Q: What surface does this minibinder cover on its target, a bacterial dTDP-4-dehydrorhamnose 3,5-epimerase?

The target sequence is: MSLVVIRSLGLDGVLEILPGRIEDERGFFSETWNERKLAEAGIALHFVQDNHSFSAAKGVLRGLHHQLSPYAQDKLVRVIRGAIFDVAVDIRRGSPTFAQWVAAEVSARKWNQILIPKGFSHGFLTLEPNTEVIYKVTNPYSPAYDRSIRFDDPEIAIAWPLPVAEFQLSGKDAAAPPLGQAELFNFPVEGARL

The starting binder is: MPAVLEILIVFIEAVEEGERMLREAIREFREARRSGSSEETRAEAEFNVRRARRVLRNHREALRVYIEVNREEIERALAQ

Here is the predicted structure of the unmutated complex.
Amino acid sequence: MSLVVIRSLGLDGVLEILPGRIEDERGFFSETWNERKLAEAGIALHFVQDNHSFSAAKGVLRGLHHQLSPYAQDKLVRVIRGAIFDVAVDIRRGSPTFAQWVAAEVSARKWNQILIPKGFSHGFLTLEPNTEVIYKVTNPYSPAYDRSIRFDDPEIAIAWPLPVAEFQLSGKDAAAPPLGQAELFNFPVEGARL
Amino acid sequence: MPAVLEILIVFIEAVEEGERMLREAIREFREARRSGSSEETRAEAEFNVRRARRVLRNHREALRVYIEVNREEIERALAQ
């Protein structure tokens, strides 16, 4: 059985998770989520919905997205084909790290995952064509509570690793409000793991 | 170029741009005070300095964490 590696990405509760892979001549087996095992390591989450996205182009940007309480989501994001630059932004008003962000490359090659806790807004930019992202969430999609923040908000100031001219966004994401006009969380977040 | 180095360069450049923008914001604040600009103009210039300091701090932290988390991969990529 492979060891799972868990590393902090520098913001409260934003983690990189590296599940092991057991390889043989046929390929590999990987336990990509084990609720009990991760709970024993201090990550007690129950995911209720999996989502899958396919992005044909490099430079597809999805986000920034979050759901408000009581439908706030923890997200566990992994990539089964290609690579993304995945970003978590602390949007908890009153947090000591409010409007700060961290990012990781998440890719099929690295076989890593990023855990984004409730209270954060999430987005990603594809670094390769034909990228497939799977993510688990702790609350189901709730459109009445779904919210967005502009990817290029000047207070957050995310350092995206591709020129903006190369980006492809949905109309919804392109029209998202800036941080100062967005509906956010208050610190601390109800039901948050941390 | 390996992706780990491409992202590293982007973070370094973001810090450098943040430093440039902070110097500009401070220069504009000093100019607004020296020239006797309106209270609104001076308050906006001061707010811009505070925002630029926050953004620069966030970029420096992002770079620091990126290096710490990816140190071995960066070292391997540089050795090639």

A: Its two helices lie across several strands and neighbouring loops. The strands present the target's aromatic Phe85 and Trp101, while the loops supply small residues, Ala157 and Ala159, and charged ones, including Lys110 and Glu155. All structures and outcomes here are a model's predictions, plausible but unconfirmed by experiment.

Q: Each mutant is built on the best design so far, the template, and compared with it. What does H59R do?

A: His59, on the binder's second helix, rests against the target's Trp101 and hydrogen-bonds to the backbone of its Ala157. With arginine, predicted binding is greatly improved, and this mutant becomes the template. Arg59 keeps the backbone bond without the Trp101 contact, and the binder's Arg51 now meets the target's Glu155. A flexible side chain may fit here more easily than the histidine ring.

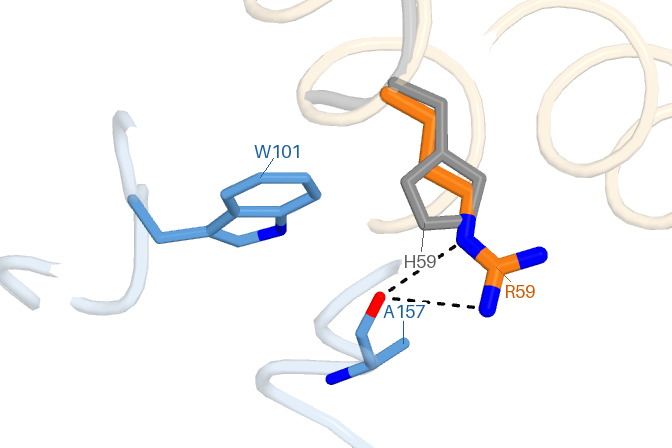
H59R beside target Trp101 and Ala157, with the old side chain gray, the new one orange and target residues blue. Here and below, any dashes link polar atoms that lie close in one sampled model; the discussion ignores those that don't recur across predictions.

Q: What about N58Q, next door?

A: The binder's Asn58 lies against the target's Gln100. Glutamine ranks far worse, so asparagine stays. The mutant has no reliable placement on the target, suggesting that even one extra methylene is hard to accommodate.

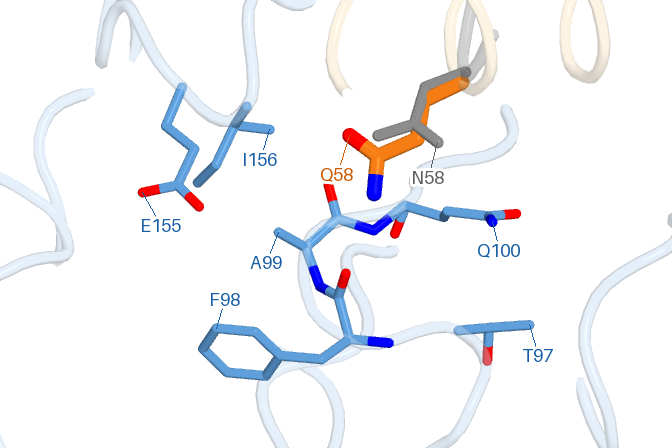
N58Q overlaid on the template's pose, near target Ala99, Gln100 and Glu155.

Q: How does A14I+E73W fare?

A: Ala14, on the first helix, grazes the target's Ala159. Glu73, on the second, sits near the target's Glu105 and forms a salt bridge with its Arg109. The pair scores far below the template and is dropped. No dependable complex emerges; crowding at position 14 or the loss of the charge pair could be responsible.

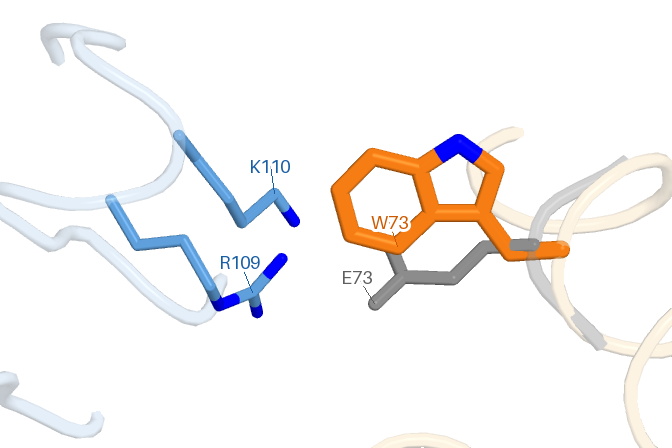
E73W overlaid on the template's pose, with target Arg109 and Lys110.

Q: And A62N?

A: Ala62, on the second helix, touches the target's Trp101. The modelled interaction gets stronger, and A62N joins H59R in the template. Asn62 preserves that contact and adds a hydrogen bond to the Trp101 backbone. The binder's Asn58 now bonds to both the backbone and side chain of the same tryptophan, and its Ile7 reaches target Glu105, although its Val69 leaves target Leu9. Short amides are good partners for exposed strand backbone, which probably explains the gain.

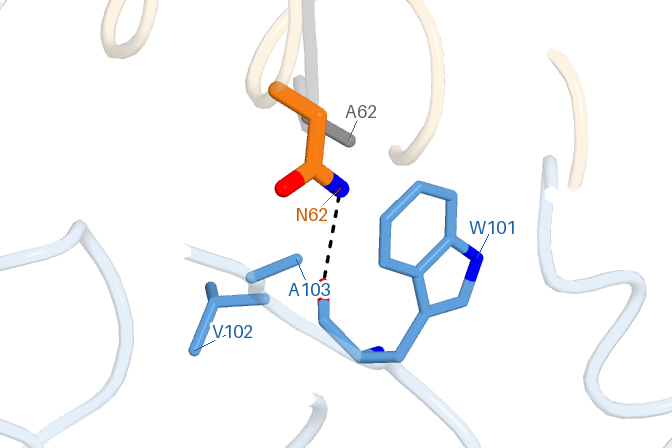
A62N with target Trp101, Val102 and Ala103.

Q: What happens with R59L?

A: The binder's Arg59 hydrogen-bonds to the backbone of target Ala157. Predicted binding is essentially unchanged with leucine, and the template keeps arginine. Leu59 only brushes the target's Trp101, Ala157 and Ala159, so neither the bond nor the positive charge seems essential. The earlier gain may owe more to removing histidine.

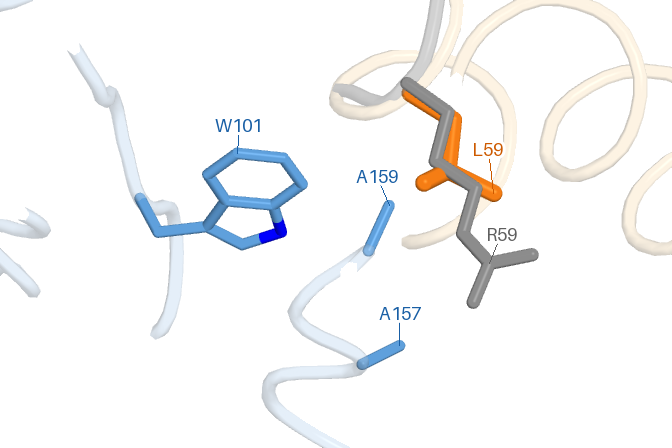
R59L with target Trp101, Ala157 and Ala159.

Q: What does A14L do on its own?

A: The binder's Ala14 makes only glancing contact with target Ala159. Leucine underperforms badly in silico and is not kept. The model cannot settle on a bound arrangement, possibly because there is room here for little more than a methyl group. That would also fit the result with A14I+E73W.

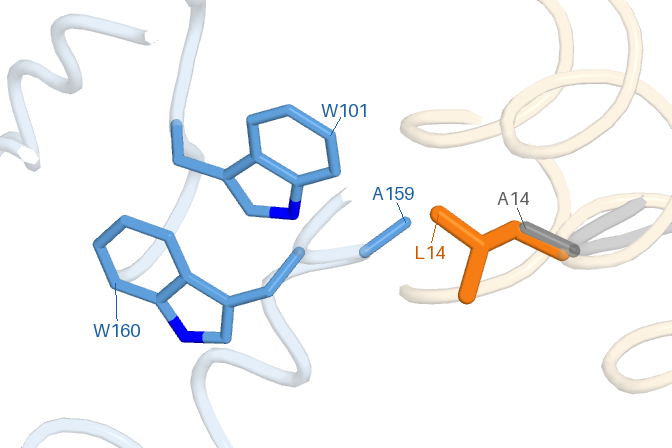
A14L superimposed on the template's pose, near target Trp101, Ala159 and Trp160.

Q: How does N58Q behave now that Asn62 is present?

A: In this template, the binder's Asn58 touches target Gln100 and bonds to the backbone and side chain of target Trp101. Glutamine again ranks far worse and is set aside. It touches both residues and retains the backbone bond, but loses the side-chain bond, while the binder's Asn62 stops nestling against Trp101. Since both amides offer the same chemistry, length is the likely problem.

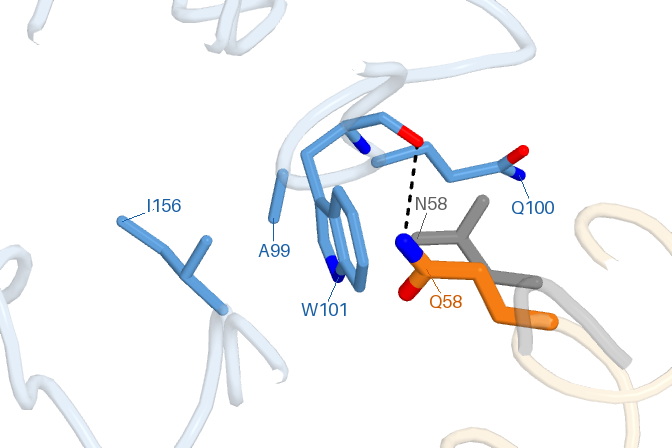
N58Q with target Ala99, Gln100, Trp101 and Ile156.

Q: What about R59E+N62S?

A: The binder's Arg59 bonds to the target backbone at Ala157, and its Asn62 both touches target Trp101 and bonds to that residue's backbone. Predicted binding is sharply reduced, so neither substitution is retained. No trustworthy pose is available. Serine may be too short for the bond, or glutamate may be unwelcome near backbone carbonyls, but their effects cannot be separated.

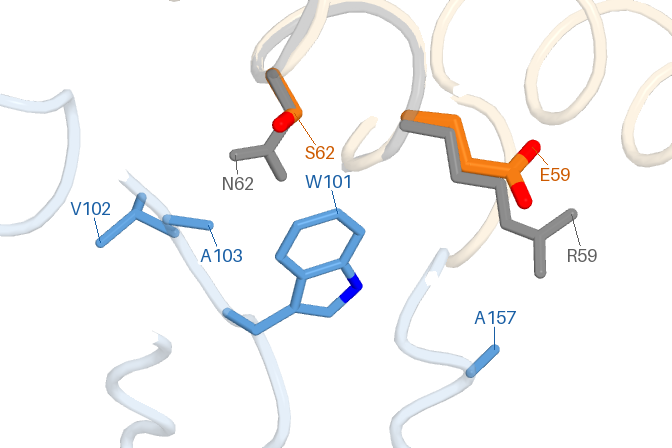
R59E+N62S overlaid on the template's pose, with target Trp101, Val102, Ala103 and Ala157.

Q: And R54K?

A: Arg54, on the second helix, forms a salt bridge with the target's Glu155. The mutant scores about level with the template, which keeps arginine. Lys54 instead hydrogen-bonds to the backbone of target Phe98, so one polar contact may compensate for the other.

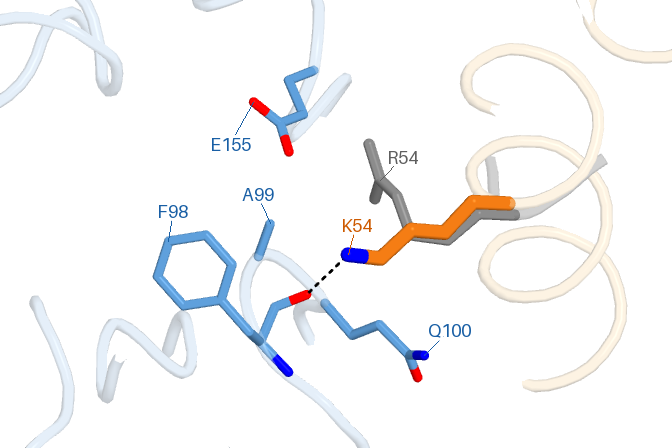
R54K with target Phe98, Ala99, Gln100 and Glu155.

Q: What comes of V10F+N58S?

A: Val10, on the first helix, sits against the target's Ala159 and Pro161, while the binder's Asn58 engages target Gln100 and Trp101. The modelled interaction gets much weaker, and the template stands. The binder's position becomes uncertain. Phenylalanine could crowd the loop and serine could fall short of asparagine's partners; either or both may matter.

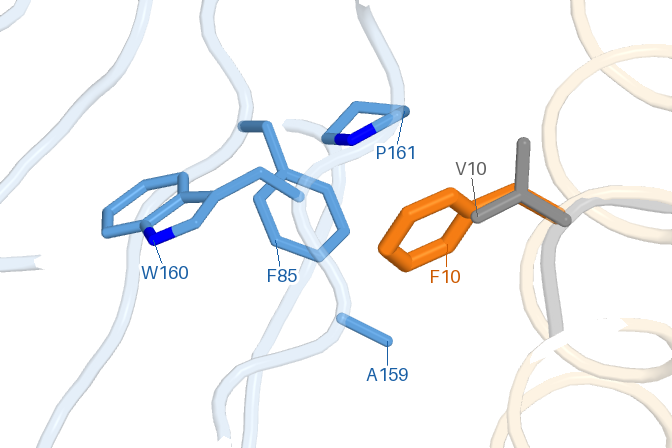
V10F placed on the template's pose, near target Phe85, Ala159 and Pro161.

Q: How does F11M+R51V compare?

A: Phe11, on the first helix, contacts the target's Phe85 and Trp101, and Arg51, on the second, leans on its Glu155. The ranking hardly moves, and the pair is not adopted. Met11 retains only the Phe85 contact, Val51 still meets Glu155, and the binder's Arg54 picks up target Gln100. Nonpolar packing may suffice at both positions, though opposing effects could be cancelling.

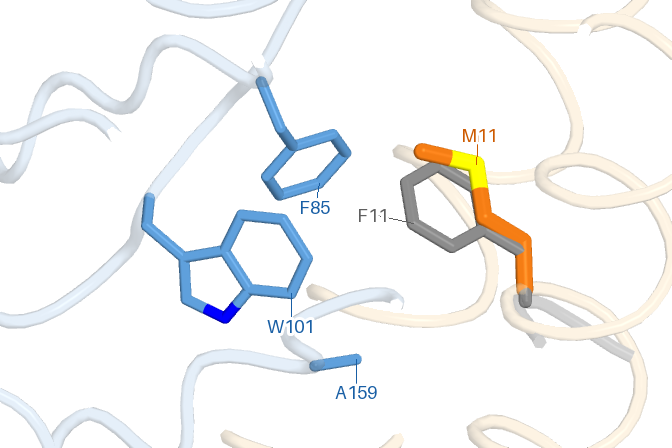
F11M with target Phe85, Trp101 and Ala159.

Q: What does V69E do?

A: Val69, on the second helix, hydrogen-bonds through its backbone to the target's Arg7. Glutamate scores far below the template, so valine remains. Glu69 forms a salt bridge with Arg7 but also approaches the target's Glu16. Repulsion between the acids, perhaps with the cost of stripping water from a charge, seems to outweigh the new pairing.

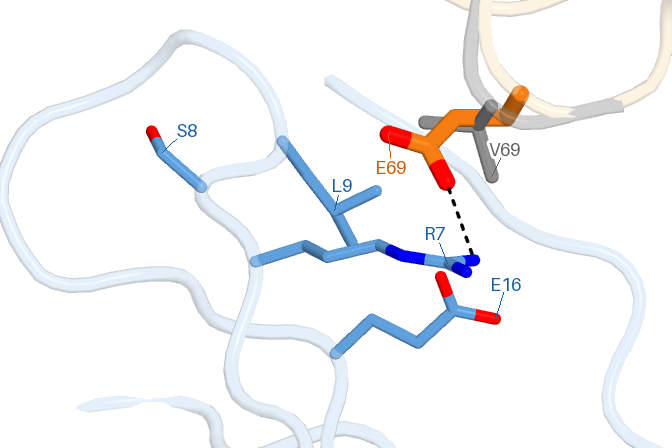
V69E with target Arg7, Ser8, Leu9 and Glu16.

Q: And F29Y?

A: Phe29, on the first helix, has no consistent contact with the target. Tyrosine leaves predicted binding about unchanged and is not carried forward. It finds no partner either, presumably because this position lies away from the interface.

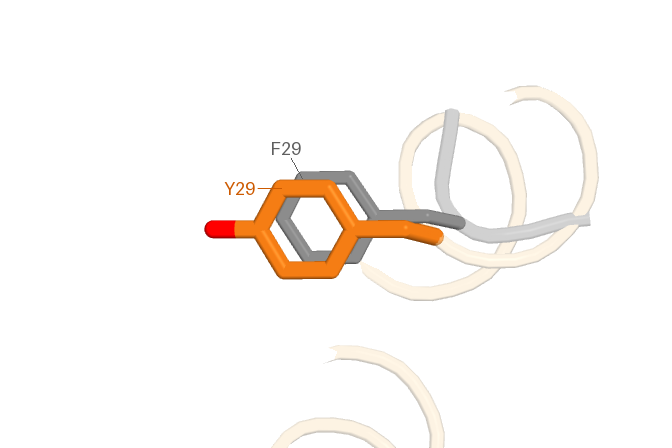
F29Y, with no target residue near enough to be drawn.

Q: What is the effect of E6R+F47Y?

A: Neither Glu6 on the first helix nor Phe47 on the second steadily touches the target. In silico the mutant performs much like the template, which stays as it is. Arg6 remains unengaged, while Tyr47 lies against target Glu155 and hydrogen-bonds to it. That bond may merely replace one with water.

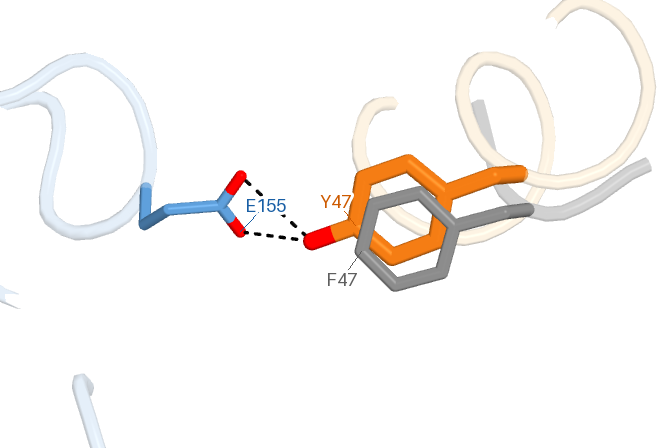
F47Y with target Glu155.

Q: How about N70T?

A: Asn70, on the second helix, hydrogen-bonds to the target's Lys110. The two designs rank about equally, and asparagine is retained. Thr70 makes no lasting target contact, which suggests that the bond contributes little.

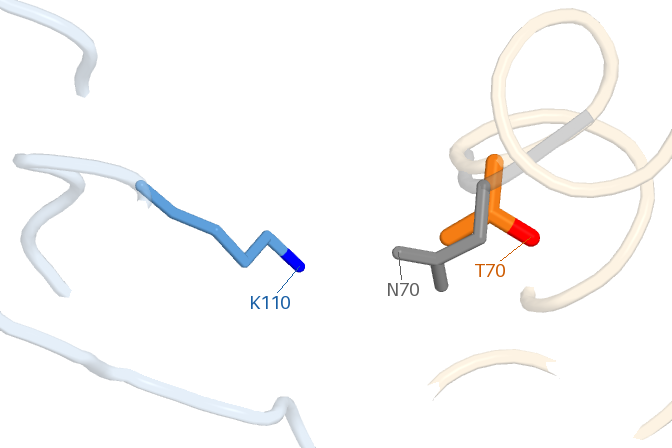
N70T with target Lys110.

Q: What happens with R51K+N58Y?

A: The binder's Arg51 rests on target Glu155, and its Asn58 touches target Gln100 while bonding to target Trp101. This mutant underperforms by a wide margin in silico and is discarded. It yields no convincing complex. Given the glutamine results at position 58, the bulky tyrosine is the likelier cause, although it is not examined alone.

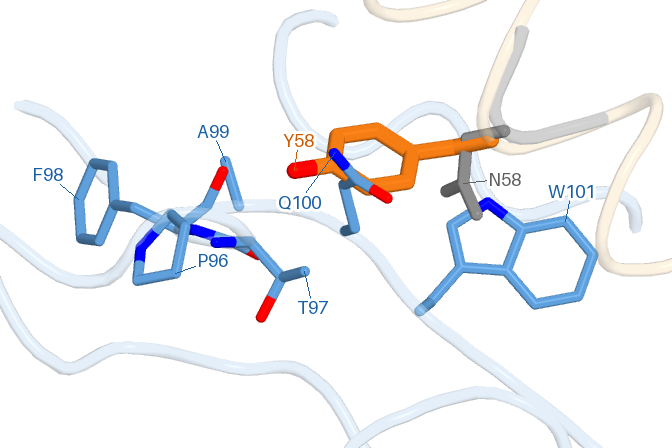
N58Y overlaid on the template's pose, with target residues Pro96 through Trp101.

Q: What about A3L+I7L?

A: Both sit on the first helix, where Ala3 skims the target's Glu105 and Ile7 contacts its Phe85 and Glu105. The mutant scores above the template and replaces it. Leu3 settles against target Glu105 and Leu127, while Leu7 keeps the isoleucine's partners and adds target Pro161. The binder's Glu73 gains a salt bridge with target Lys110, and its Asn62 loses packing against target Trp101 but keeps the backbone bond. Broader nonpolar coverage probably helps, though neither leucine can be credited separately.

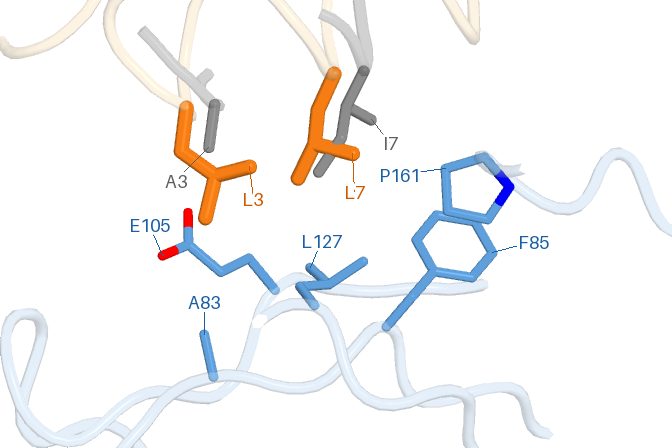
A3L+I7L with target Ala83, Phe85, Glu105, Leu127 and Pro161.

Q: Which design ranks best overall?

A: The one carrying A3L+I7L+H59R+A62N. It ranks far better than the start, and its interface is predicted with confidence.

Its sequence is: MPLVLELLIVFIEAVEEGERMLREAIREFREARRSGSSEETRAEAEFNVRRARRVLRNRRENLRVYIEVNREEIERALAQ

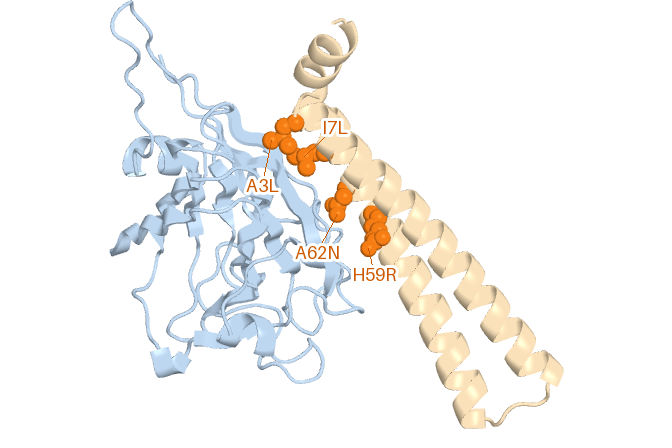
The whole final complex, with the target pale blue, the binder pale orange and side chains that differ from the start as orange spheres.

Q: So what does this target want from a binder?

A: The predictions favor short amides facing the target's Trp101. Asparagines at binder positions 58 and 62 both bond to its backbone, and Asn58 also bonds to its side chain. Every mutant that replaces Asn58 ranks far worse, although only glutamine is examined alone.

On the first helix, they favor nonpolar side chains at positions 3, 7, 10 and 11, covering the target's Phe85, Trp101, Leu127 and Pro161. Leucines at 3 and 7 help as a pair, while position 14 appears to need something as small as alanine.

On the second helix, arginine at 59 is preferred to histidine, and leucine does about as well as arginine. Valines at 55 and 65 cover the target's Ala157 and Leu9, respectively. The binder's Arg54 pairs with target Glu155, and its Glu73 with target Arg109 and Lys110, but positions 47, 51, 54 and 70 all tolerate some change.

The predictions argue against extra bulk at 14, a longer side chain at 58, and an acid at 69 near the target's Glu16. Phenylalanine at 10, glutamate at 59, serine at 62 and tryptophan at 73 also warrant caution, though each appears only alongside another substitution.